# Fitting a minibinder to a HEAT repeat protein

The starting design is an 82-residue helical minibinder that lies against helices of its target, a HEAT repeat domain-containing protein from Methanosarcinaceae.

Target sequence: MITLNEAEAVEVSLSAVDEGDETRAFQALDSLTGIAADFLSENEEADAERVILSIENAAQAAAERDMELVTINSILSLGKLARAAADKGLESALGRAFIAIGKLGEAAAAHSLEAGSKVAASTLLEIWKFSSESWDQEKVITFSLLFKEIGASAARSGVEEVVLSAVTGLGELGKKTAADSLELETVSTLLLLEEIGKLAAESYFDEALSSTALSIEEIGKICKKKGLSDAVLQCQWALETLRIQAEEKLLNNSSVVAEMALDNFTDIGYNESEEKLEKFQEIKALQKKIQSNL

Starting binder: MKKRRDQILKILKSAYENAPDNLKAHLEAFLPFVDDEEEKKRIRELIDRIKEIKEEGGDEEEASRILEEIARIVAEAQERRQ

Here is the predicted structure of the unmutated complex.
């Protein structure tokens, strides 16, 4: 293996991808990973972030050229860098790494690279499990949007297995935020689950839609126990919306699942209050602001 | 094939070392590379076994051999599609 400096590794990674040379792409991206890791070990956070962005750029080009193994390797490398950043308390580098993974998962889904998309989703979930204890509200919402974008891209590309992976990730996030009494973050996650559920219905993904309804039910049970009344209302609203969508699309299993889930809640068909609508619109505006900066 | 198998093995080892809480999901992500149902079944059995090793604190040499076998199956499946 040739030892490359940063500038050389960036140039080789891009040219190797452009030429379809997977072996050289692997080598250059591994070199960039090692360089970023060294910067992290020395607490050079800004330098590590620059290299992480270089990894993302080359790996995204690889995904767009259907170089799935190169894409997967880059996602796992970014997961390793995320753990190194988290271990050092380097929160900005951690965020750059998991945003890169999410963007690669979205790109892989857009190109029907099922393995790459699923690895991205499960790598994000791994990062959530080892580092989310100290996250602020914006980081939690950012993280949930990454799962939504992967799921939306997968729904447009017709890959239900990836939609299921995104639903699983959002479900785990929502259960944790609810258990921690983080109501705004929980409502935000529930709104994203509703969005994925609608896309699953439009795509006739009965299993993904059923899984979405079950995830909302699980989050809602925790919200009831924790007294998170806004989140309970969003669960009711989302489940009623998804039940109607399932009925309209003749997805009978999902329709039954959503109806049974609604038995856990008291206000079926409840009219929205003006105050509640304003709060939910503020959360949606925050999501859009964060998404525009991705 | 030897380069492809080594690349896949490297990736599998990275998942094994760096994604312990989602190991099954990471390894199952490679199933789409394989279109033969018997080979898929074999990979699932190997994944279940390596998960047992991880949970019980088992033989790391057996884990390494399992990762090598998964890499071989996936690499051979990919070569057949080319």
């Amino acid at each position: 293996m040739i030892t490359l400096n940063e500038a050389e590794a960036v140039e080789v990674s891009l040219s190797a991808v452009d030429e379809g040379d997977e072996t050289r792409a692997f080598q250059a991206l591994d070199s960039l990973t090692g360089i970023a890791a060294d910067f992290l070990s020395e607490n050079e956070e800004a330098d590590a972030e620059r290299v992480i962005l270089s990894i993302e750029n080359a790996a995204q080009a690889a995904a767009e050229r259907d170089m799935e193994l190169v894409t997967i390797n880059s996602i796992l490398s970014l997961g390793k860098l995320a753990r190194a950043a988290a271990d050092k308390g380097l929160e900005s580098a951690l965020g750059r790494a998991f945003i890169a993974i999410g963007k690669l998962g979205e790109a892989a889904a857009a190109h029907s690279l099922e393995a790459g998309s699923k690895v991205a989703a499960s790598t994000l979930l791994e990062i959530w499990k080892f580092s989310s204890e100290s996250w602020d509200q914006e980081k939690v919402i950012t993280f949930s949007l990454l799962f939504k974008e992967i799921g939306a891209s997968a729904a447009r590309s017709g890959v239900e297995e990836v939609v299921l992976s995104a639903v699983t990730g959002l479900g785990e996030l929502g259960k944790k935020t609810a258990a921690d009494s983080l109501e705004l973050e929980t409502v935000s996650t529930l709104l994203l689950l509703e969005e994925i559920g609608k896309l699953a219905a439009e795509s006739y993904f009965d299993e993904a839609l059923s899984s979405t309804a079950l995830s909302i039910e699980e989050i809602g049970k925790i919200c009831k126990k924790k007294g998170l009344s806004d989140a309970v209302l969003q669960c009711q609203w989302a489940l009623e919306t998804l039940r109607i969508q399932a009925e309209e699309k003749l997805l009978n299993n999902s329709s039954v699942v959503a109806e049974m889930a609604l038995d856990n809640f008291t206000d079926i068909g409840y009219n929205e209050s003006e105050e509640k609508l304003e709060k939910f619109q503020e959360i949606k505006a925050l999501q859009k602001k964060i998404q525009s900066n991705l | 094939m030897k380069k492809r198998r080594d690349q896949i093995l490297k990736i599998l080892k990275s998942a094994y070392e760096n994604a312990p809480d989602n190991l099954k999901a990471h390894l199952e992500a490679f199933l789409p590379f394989v279109d033969d149902e018997e080979e898929k079944k074999r990979i699932r059995e190997l994944i279940d076994r390596i998960k047992e090793i991880k949970e019980e604190g088992g033989d790391e040499e057996e884990a390494s051999r399992i990762l090598e076998e998964i890499a071989r199956i996936v690499a051979e499946a990919q070569e057949r599609r080319q």

Binder helix 1 lays Ile11 against target Phe26, Leu69, Ile72 and Asn73, while binder Arg4 and Lys10 form salt bridges with target Glu22 and Asp30. The following loop hydrogen-bonds to target Glu126 and Lys129. On helix 2, binder His26 hydrogen-bonds to target Ser122 and Thr123, and binder Phe30 and Phe33 rest on target Ile72.

All structures and effects on binding here come from computation, not experiment. Each mutant carries one swap in the binder and is compared with the template, the best design so far.

## 1. Position 78

Problem: What happens on changing glutamine 78 to methionine, in helix 4?

Solution: The calculation favors this mutant, which becomes the template. Gln78 only grazes target Leu69, whereas methionine settles against it. A flexible, nonpolar side chain probably suits leucine better than an amide does.

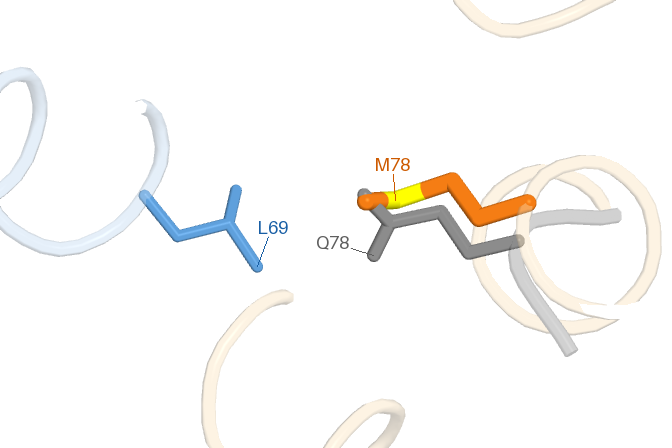
Glutamine 78 to methionine beside target Leu69, with the old side chain gray, the new one orange and target residues blue. Throughout, dashed lines are the polar contacts of just the one model drawn; the text follows the consensus of the predictions, so the two can differ.

## 2. Position 26

Problem: How does histidine 26 to phenylalanine fare in helix 2?

Solution: It is disfavored. Phenylalanine packs against target Leu76 and Val119 but cannot make histidine's hydrogen bonds to target Ser122 and Thr123. The nonpolar contact apparently does not repay that loss.

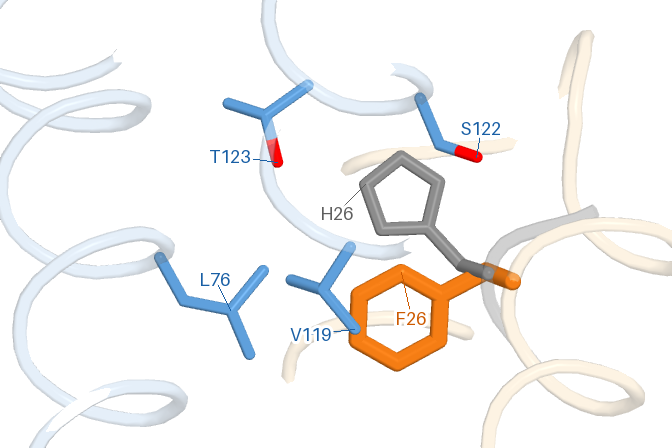
Histidine 26 to phenylalanine, with target Leu76, Val119, Ser122 and Thr123.

## 3. Position 29

Problem: What follows from alanine 29 to valine, also in helix 2?

Solution: The calculation strongly disfavors it. Valine presses on target Ala115, Lys118 and Val119, which alanine only brushes. Binder Lys10 gains contact with target Phe26, but binder Phe30 leaves target Ile72 and binder Pro32 leaves target Glu114. The added bulk may pry helix 2 out of position.

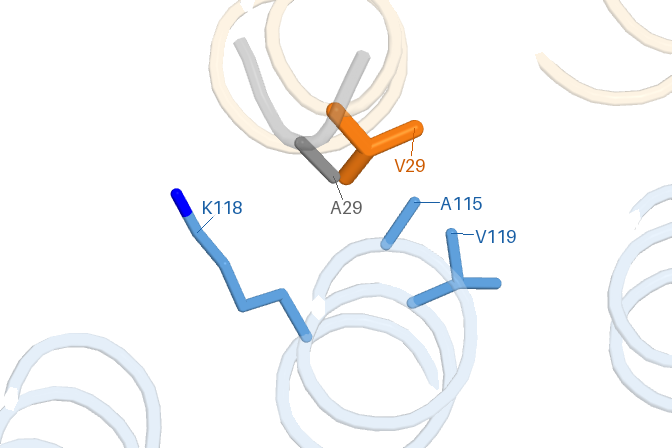
Alanine 29 to valine, with target Ala115, Lys118 and Val119.

## 4. Position 7

Problem: In helix 1, what is the effect of glutamine 7 to isoleucine?

Solution: This swap is disfavored. Both side chains lie on target Phe26, but binder Ile11 now loses target Ile72, and binder Asn22 trades a hydrogen bond to target Glu126 for one to the backbone of target Ser122. A branched, nonpolar residue may seat the helix less well.

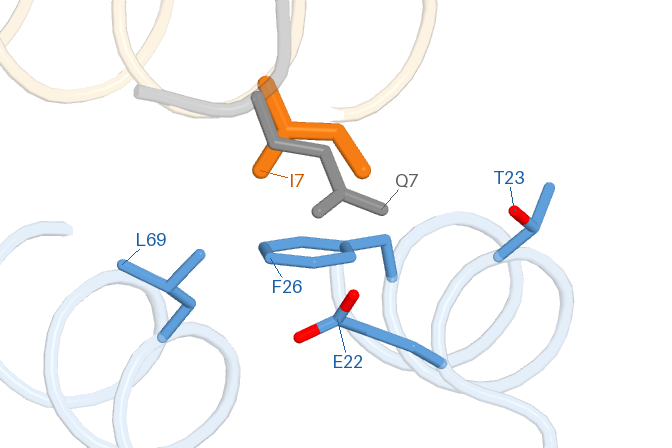
Glutamine 7 to isoleucine, with target Glu22, Thr23, Phe26 and Leu69.

## 5. Position 29

Problem: What about alanine 29 to lysine?

Solution: The mutant is heavily disfavored, and its placement on the target is too uncertain to read contacts from. Lysine plausibly needs more room than alanine occupies, and it would bring positive charge near target Lys118.

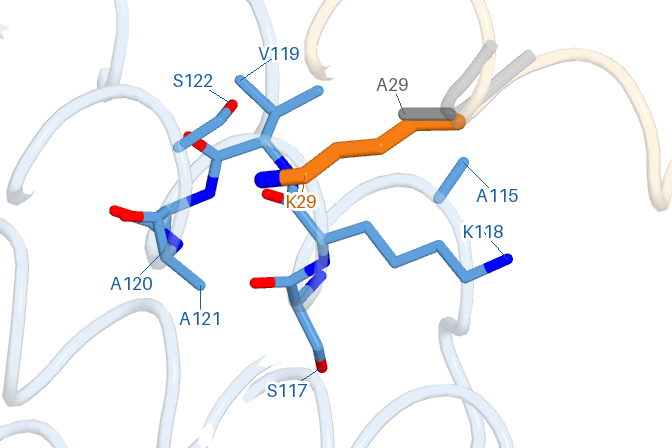
Alanine 29 to lysine, overlaid on the template's pose, near target Ala115, Lys118, Val119 and Ser122.

## 6. Position 7

Problem: How does glutamine 7 to glutamate compare?

Solution: The calculation has no real preference, so the template stays. Glutamate keeps the contact with target Phe26, though its charge sits near the like charge of target Glu22. Alongside the isoleucine result, this suggests that a glutamine-like shape matters more than neutrality.

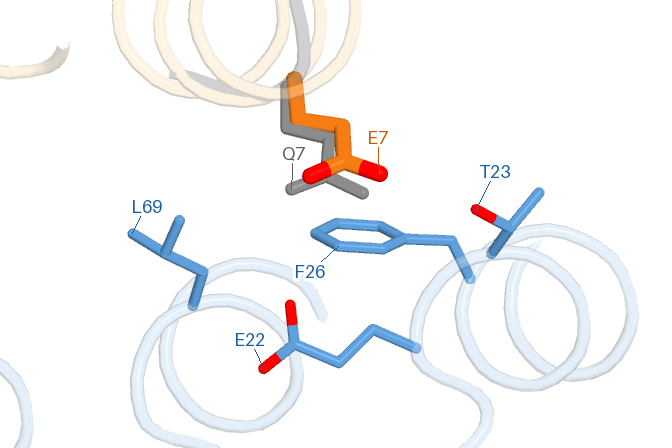
Glutamine 7 to glutamate, with target Glu22, Thr23, Phe26 and Leu69.

## 7. Position 33

Problem: What does phenylalanine 33 to tryptophan do in helix 2?

Solution: The calculation disfavors it. Tryptophan keeps phenylalanine's packing on target Glu68 and Ala115, adds a hydrogen bond to Glu68, and exchanges target Ile72 for Leu69. The larger ring seems to fit less well despite its new bond.

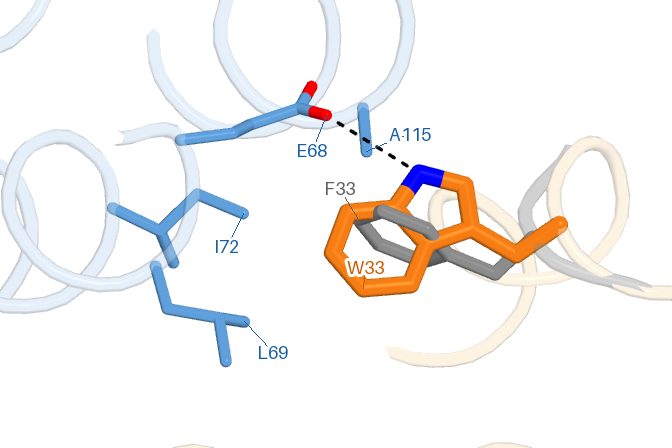
Phenylalanine 33 to tryptophan, with target Glu68, Leu69, Ile72 and Ala115.

## 8. Position 33

Problem: And phenylalanine 33 to asparagine?

Solution: This mutant is strongly disfavored. Asparagine hardly reaches target Glu68 and Ala115 and loses Ile72 altogether. A short amide probably leaves bare the nonpolar surface that the ring covers.

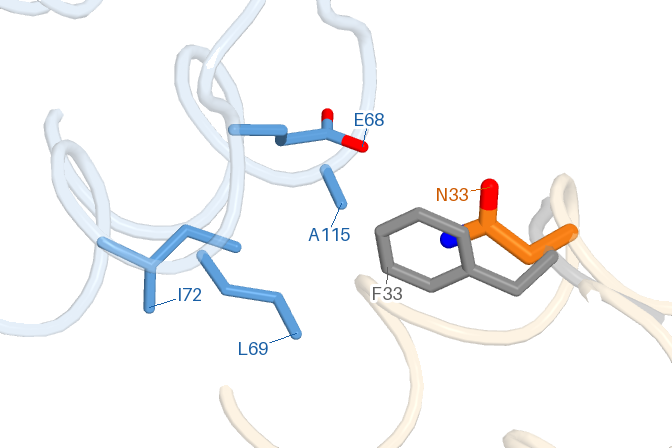
Phenylalanine 33 to asparagine, with target Glu68, Leu69, Ile72 and Ala115.

## 9. Position 29

Problem: Where does alanine 29 to methionine lead?

Solution: It is disfavored by a wide margin. Methionine reaches target Ile72 and Val119, while binder Phe30 shifts from Ile72 to target Leu69 and binder Ile8 loses Leu69. Binder Asn22 gains a hydrogen bond to the target Ser122 backbone. Even a flexible side chain appears to crowd its neighbors here.

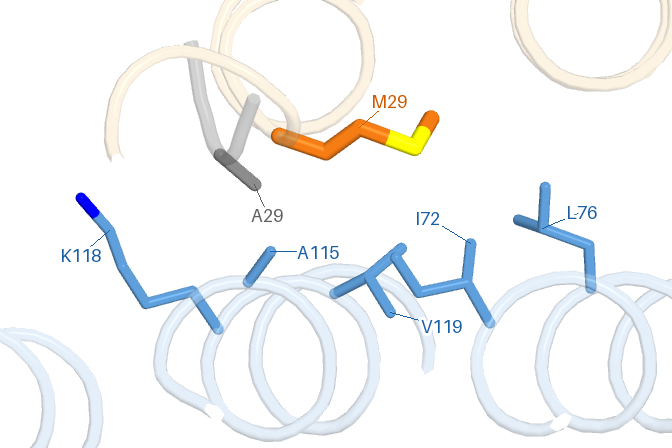
Alanine 29 to methionine, with target Ile72, Leu76, Ala115, Lys118 and Val119.

## 10. Position 11

Problem: What comes of isoleucine 11 to valine, in helix 1?

Solution: It is neither favored nor disfavored, and the template stands. Valine keeps target Phe26, Ile72 and Asn73 but gives up Leu69 and Leu76. Binder Ser14 and Ala15 now meet Leu76, which may compensate. Binder His26 exchanges its hydrogen bond to target Ser122 for one to the target Thr123 backbone.

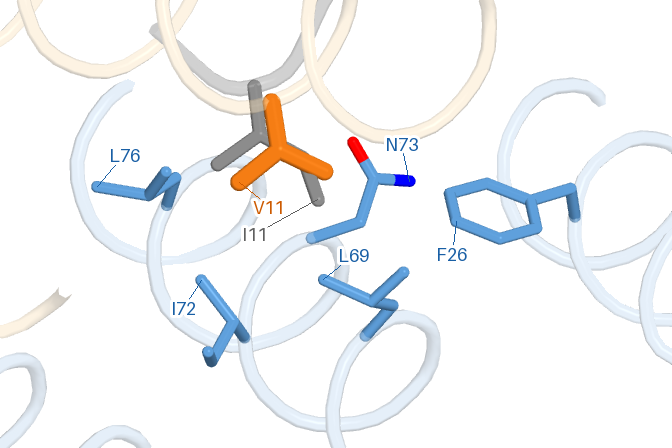
Isoleucine 11 to valine, with target Phe26, Leu69, Ile72, Asn73 and Leu76.

## 11. Position 19

Problem: In the loop, how is alanine 19 to glycine judged?

Solution: The swap is disfavored. Without alanine's methyl group, the residue scarcely meets target Glu126. Binder Ala15, Asn22 and Ala29 gain packing, but binder Ile11 loses target Ile72 and binder His26 loses its hydrogen bond to target Thr123. Glycine may also loosen the loop.

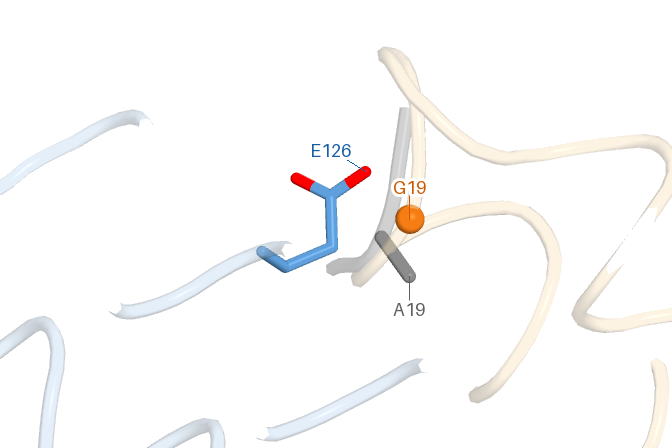
Alanine 19 to glycine, with target Glu126.

## 12. Position 66

Problem: What results from isoleucine 66 to leucine, in helix 4?

Solution: The mutant is favored and becomes the template, keeping Met78. Neither side chain has a lasting contact with the target, so the interface does not explain the gain. Leucine generally suits helices better and might steady the binder's fold.

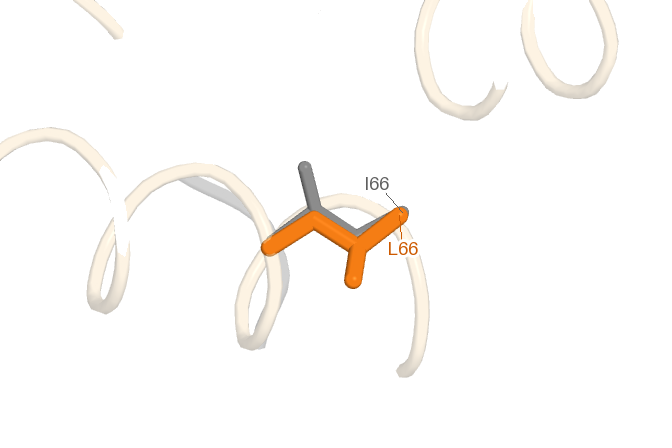
Isoleucine 66 to leucine, with no target residue near enough to draw.

## 13. Position 11

Problem: How does isoleucine 11 to tyrosine turn out?

Solution: The calculation sharply disfavors it and yields no reliable bound arrangement. Isoleucine nestles among target Phe26, Leu69, Ile72 and Asn73. Since valine is tolerated there, tyrosine's ring is probably too large.

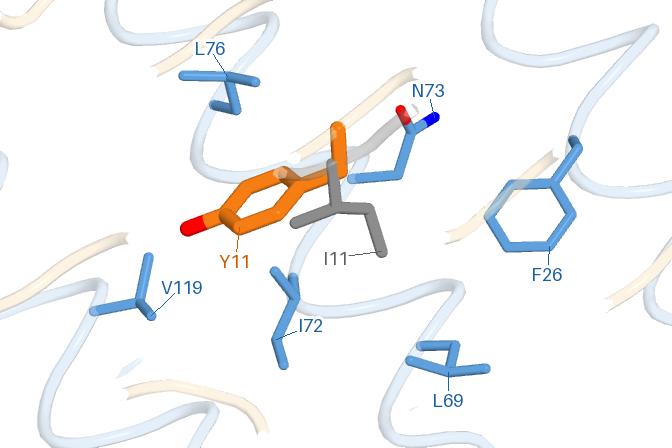
Isoleucine 11 to tyrosine, with target Phe26, Leu69, Ile72, Asn73, Leu76 and Val119.

## 14. Position 29

Problem: What happens with alanine 29 to glutamate?

Solution: It is strongly disfavored, with no trustworthy placement. In this template, Ala29 rests against target Lys118, so a negative charge might seem suitable. Yet valine, lysine, methionine and glutamate all fare badly, which points to size rather than charge.

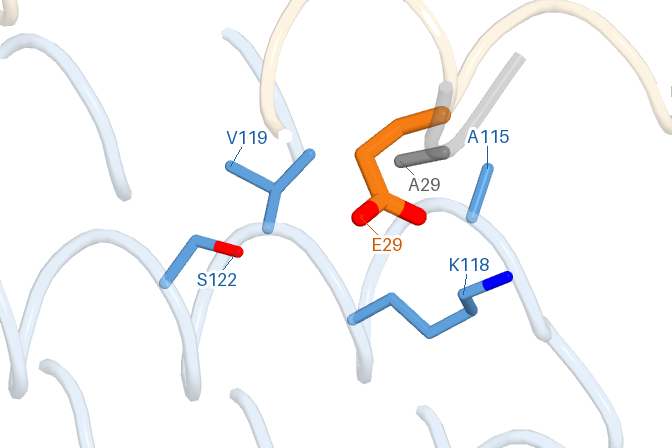
Alanine 29 to glutamate, with target Ala115, Lys118, Val119 and Ser122.

## 15. Position 26

Problem: What is the verdict on histidine 26 to tyrosine?

Solution: The calculation disfavors this mutant. Tyrosine hydrogen-bonds to target Thr123, including its backbone, and adds packing on target Leu76 and Val119. Like phenylalanine, however, it lacks the bond to target Ser122. Histidine's smaller polar ring seems better matched to the two hydroxyls.

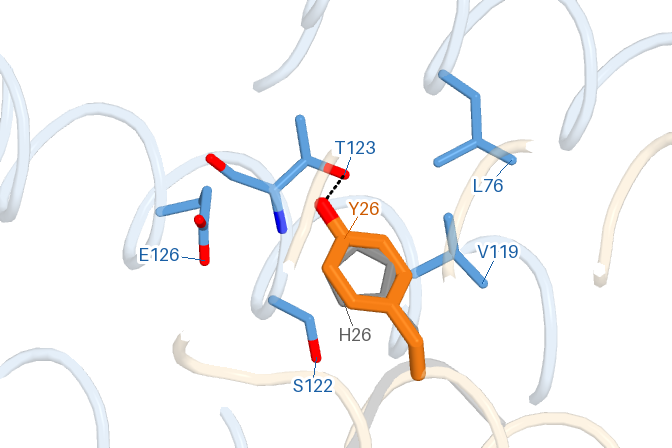
Histidine 26 to tyrosine, with target Leu76, Val119, Ser122, Thr123 and Glu126.

## 16. Position 33

Problem: How does phenylalanine 33 to asparagine fare now that the template carries Leu66?

Solution: It is again disfavored, though less severely. Here phenylalanine packs on target Glu68 and Ala115, and asparagine only skims them. The ring has no Ile72 contact to lose in this template, which may explain the smaller penalty.

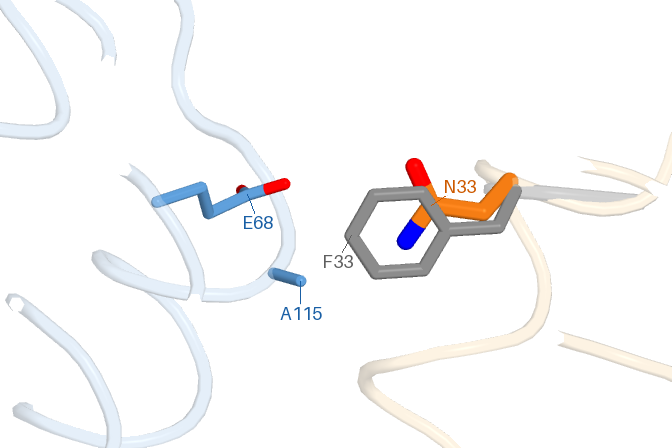
Phenylalanine 33 to asparagine, with target Glu68 and Ala115.

## 17. Position 32

Problem: What does proline 32 to alanine do in helix 2?

Solution: Favored by the calculation, this mutant becomes the template. Alanine keeps proline's contact with target Glu114 and adds Ala115, while binder Phe33 gains target Leu69. Binder Asn18 loses its backbone hydrogen bond to target Arg83, and binder Asn22 trades a hydrogen bond to target Glu126 for packing there and a bond to the target Ser122 backbone. Alanine restores a backbone NH, which may let the helix seat better.

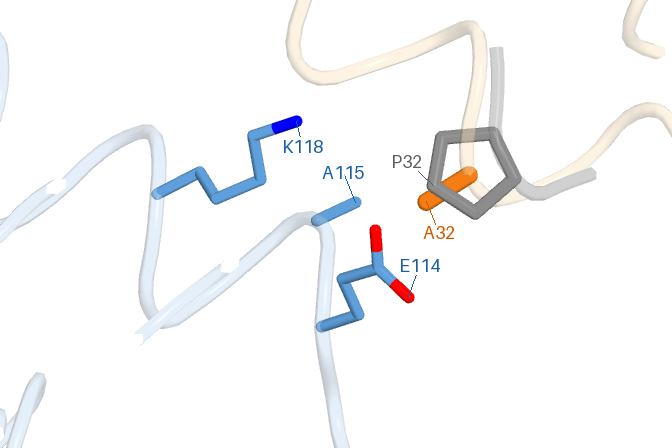
Proline 32 to alanine, with target Glu114, Ala115 and Lys118.

## What this target wants

The best design combines glutamine 78 to methionine, isoleucine 66 to leucine and proline 32 to alanine. The calculation favors it greatly over the start and models its interface with confidence.

Final binder: MKKRRDQILKILKSAYENAPDNLKAHLEAFLAFVDDEEEKKRIRELIDRIKEIKEEGGDEEEASRLLEEIARIVAEAMERRQ

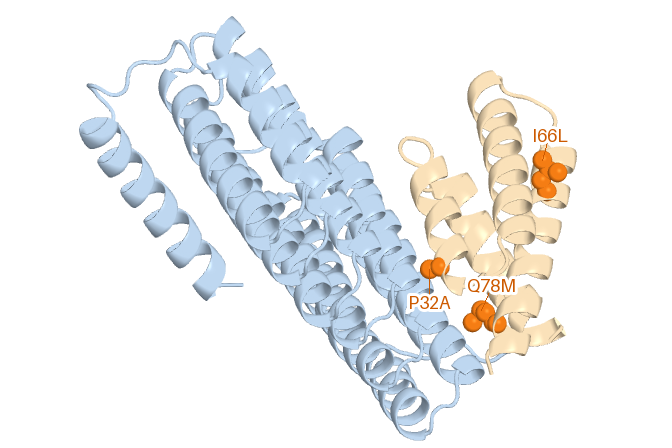
The final complex, with the target pale blue, the binder pale orange and side chains that differ from the start as orange spheres.

The predictions favor nonpolar cover for the patch around target Leu69 and Ile72: isoleucine or valine at binder position 11, phenylalanine at 33 and methionine at 78. Binder Ile8 and Phe30 also pack there, and binder Lys10 pairs with target Asp30, though these positions are untested.

Around that patch, the predictions prefer histidine at binder position 26, facing target Ser122 and Thr123, and glutamine or glutamate at 7, against target Phe26. Alanine is favored at 19, 29 and 32, and leucine at 66, away from the interface.

The choices to avoid, by these predictions, are larger side chains at 29, bigger rings at 26 and 33, tyrosine at 11, isoleucine at 7, asparagine at 33 and glycine at 19. Added contact often comes with a poorer predicted result, so fit appears to matter more than bulk.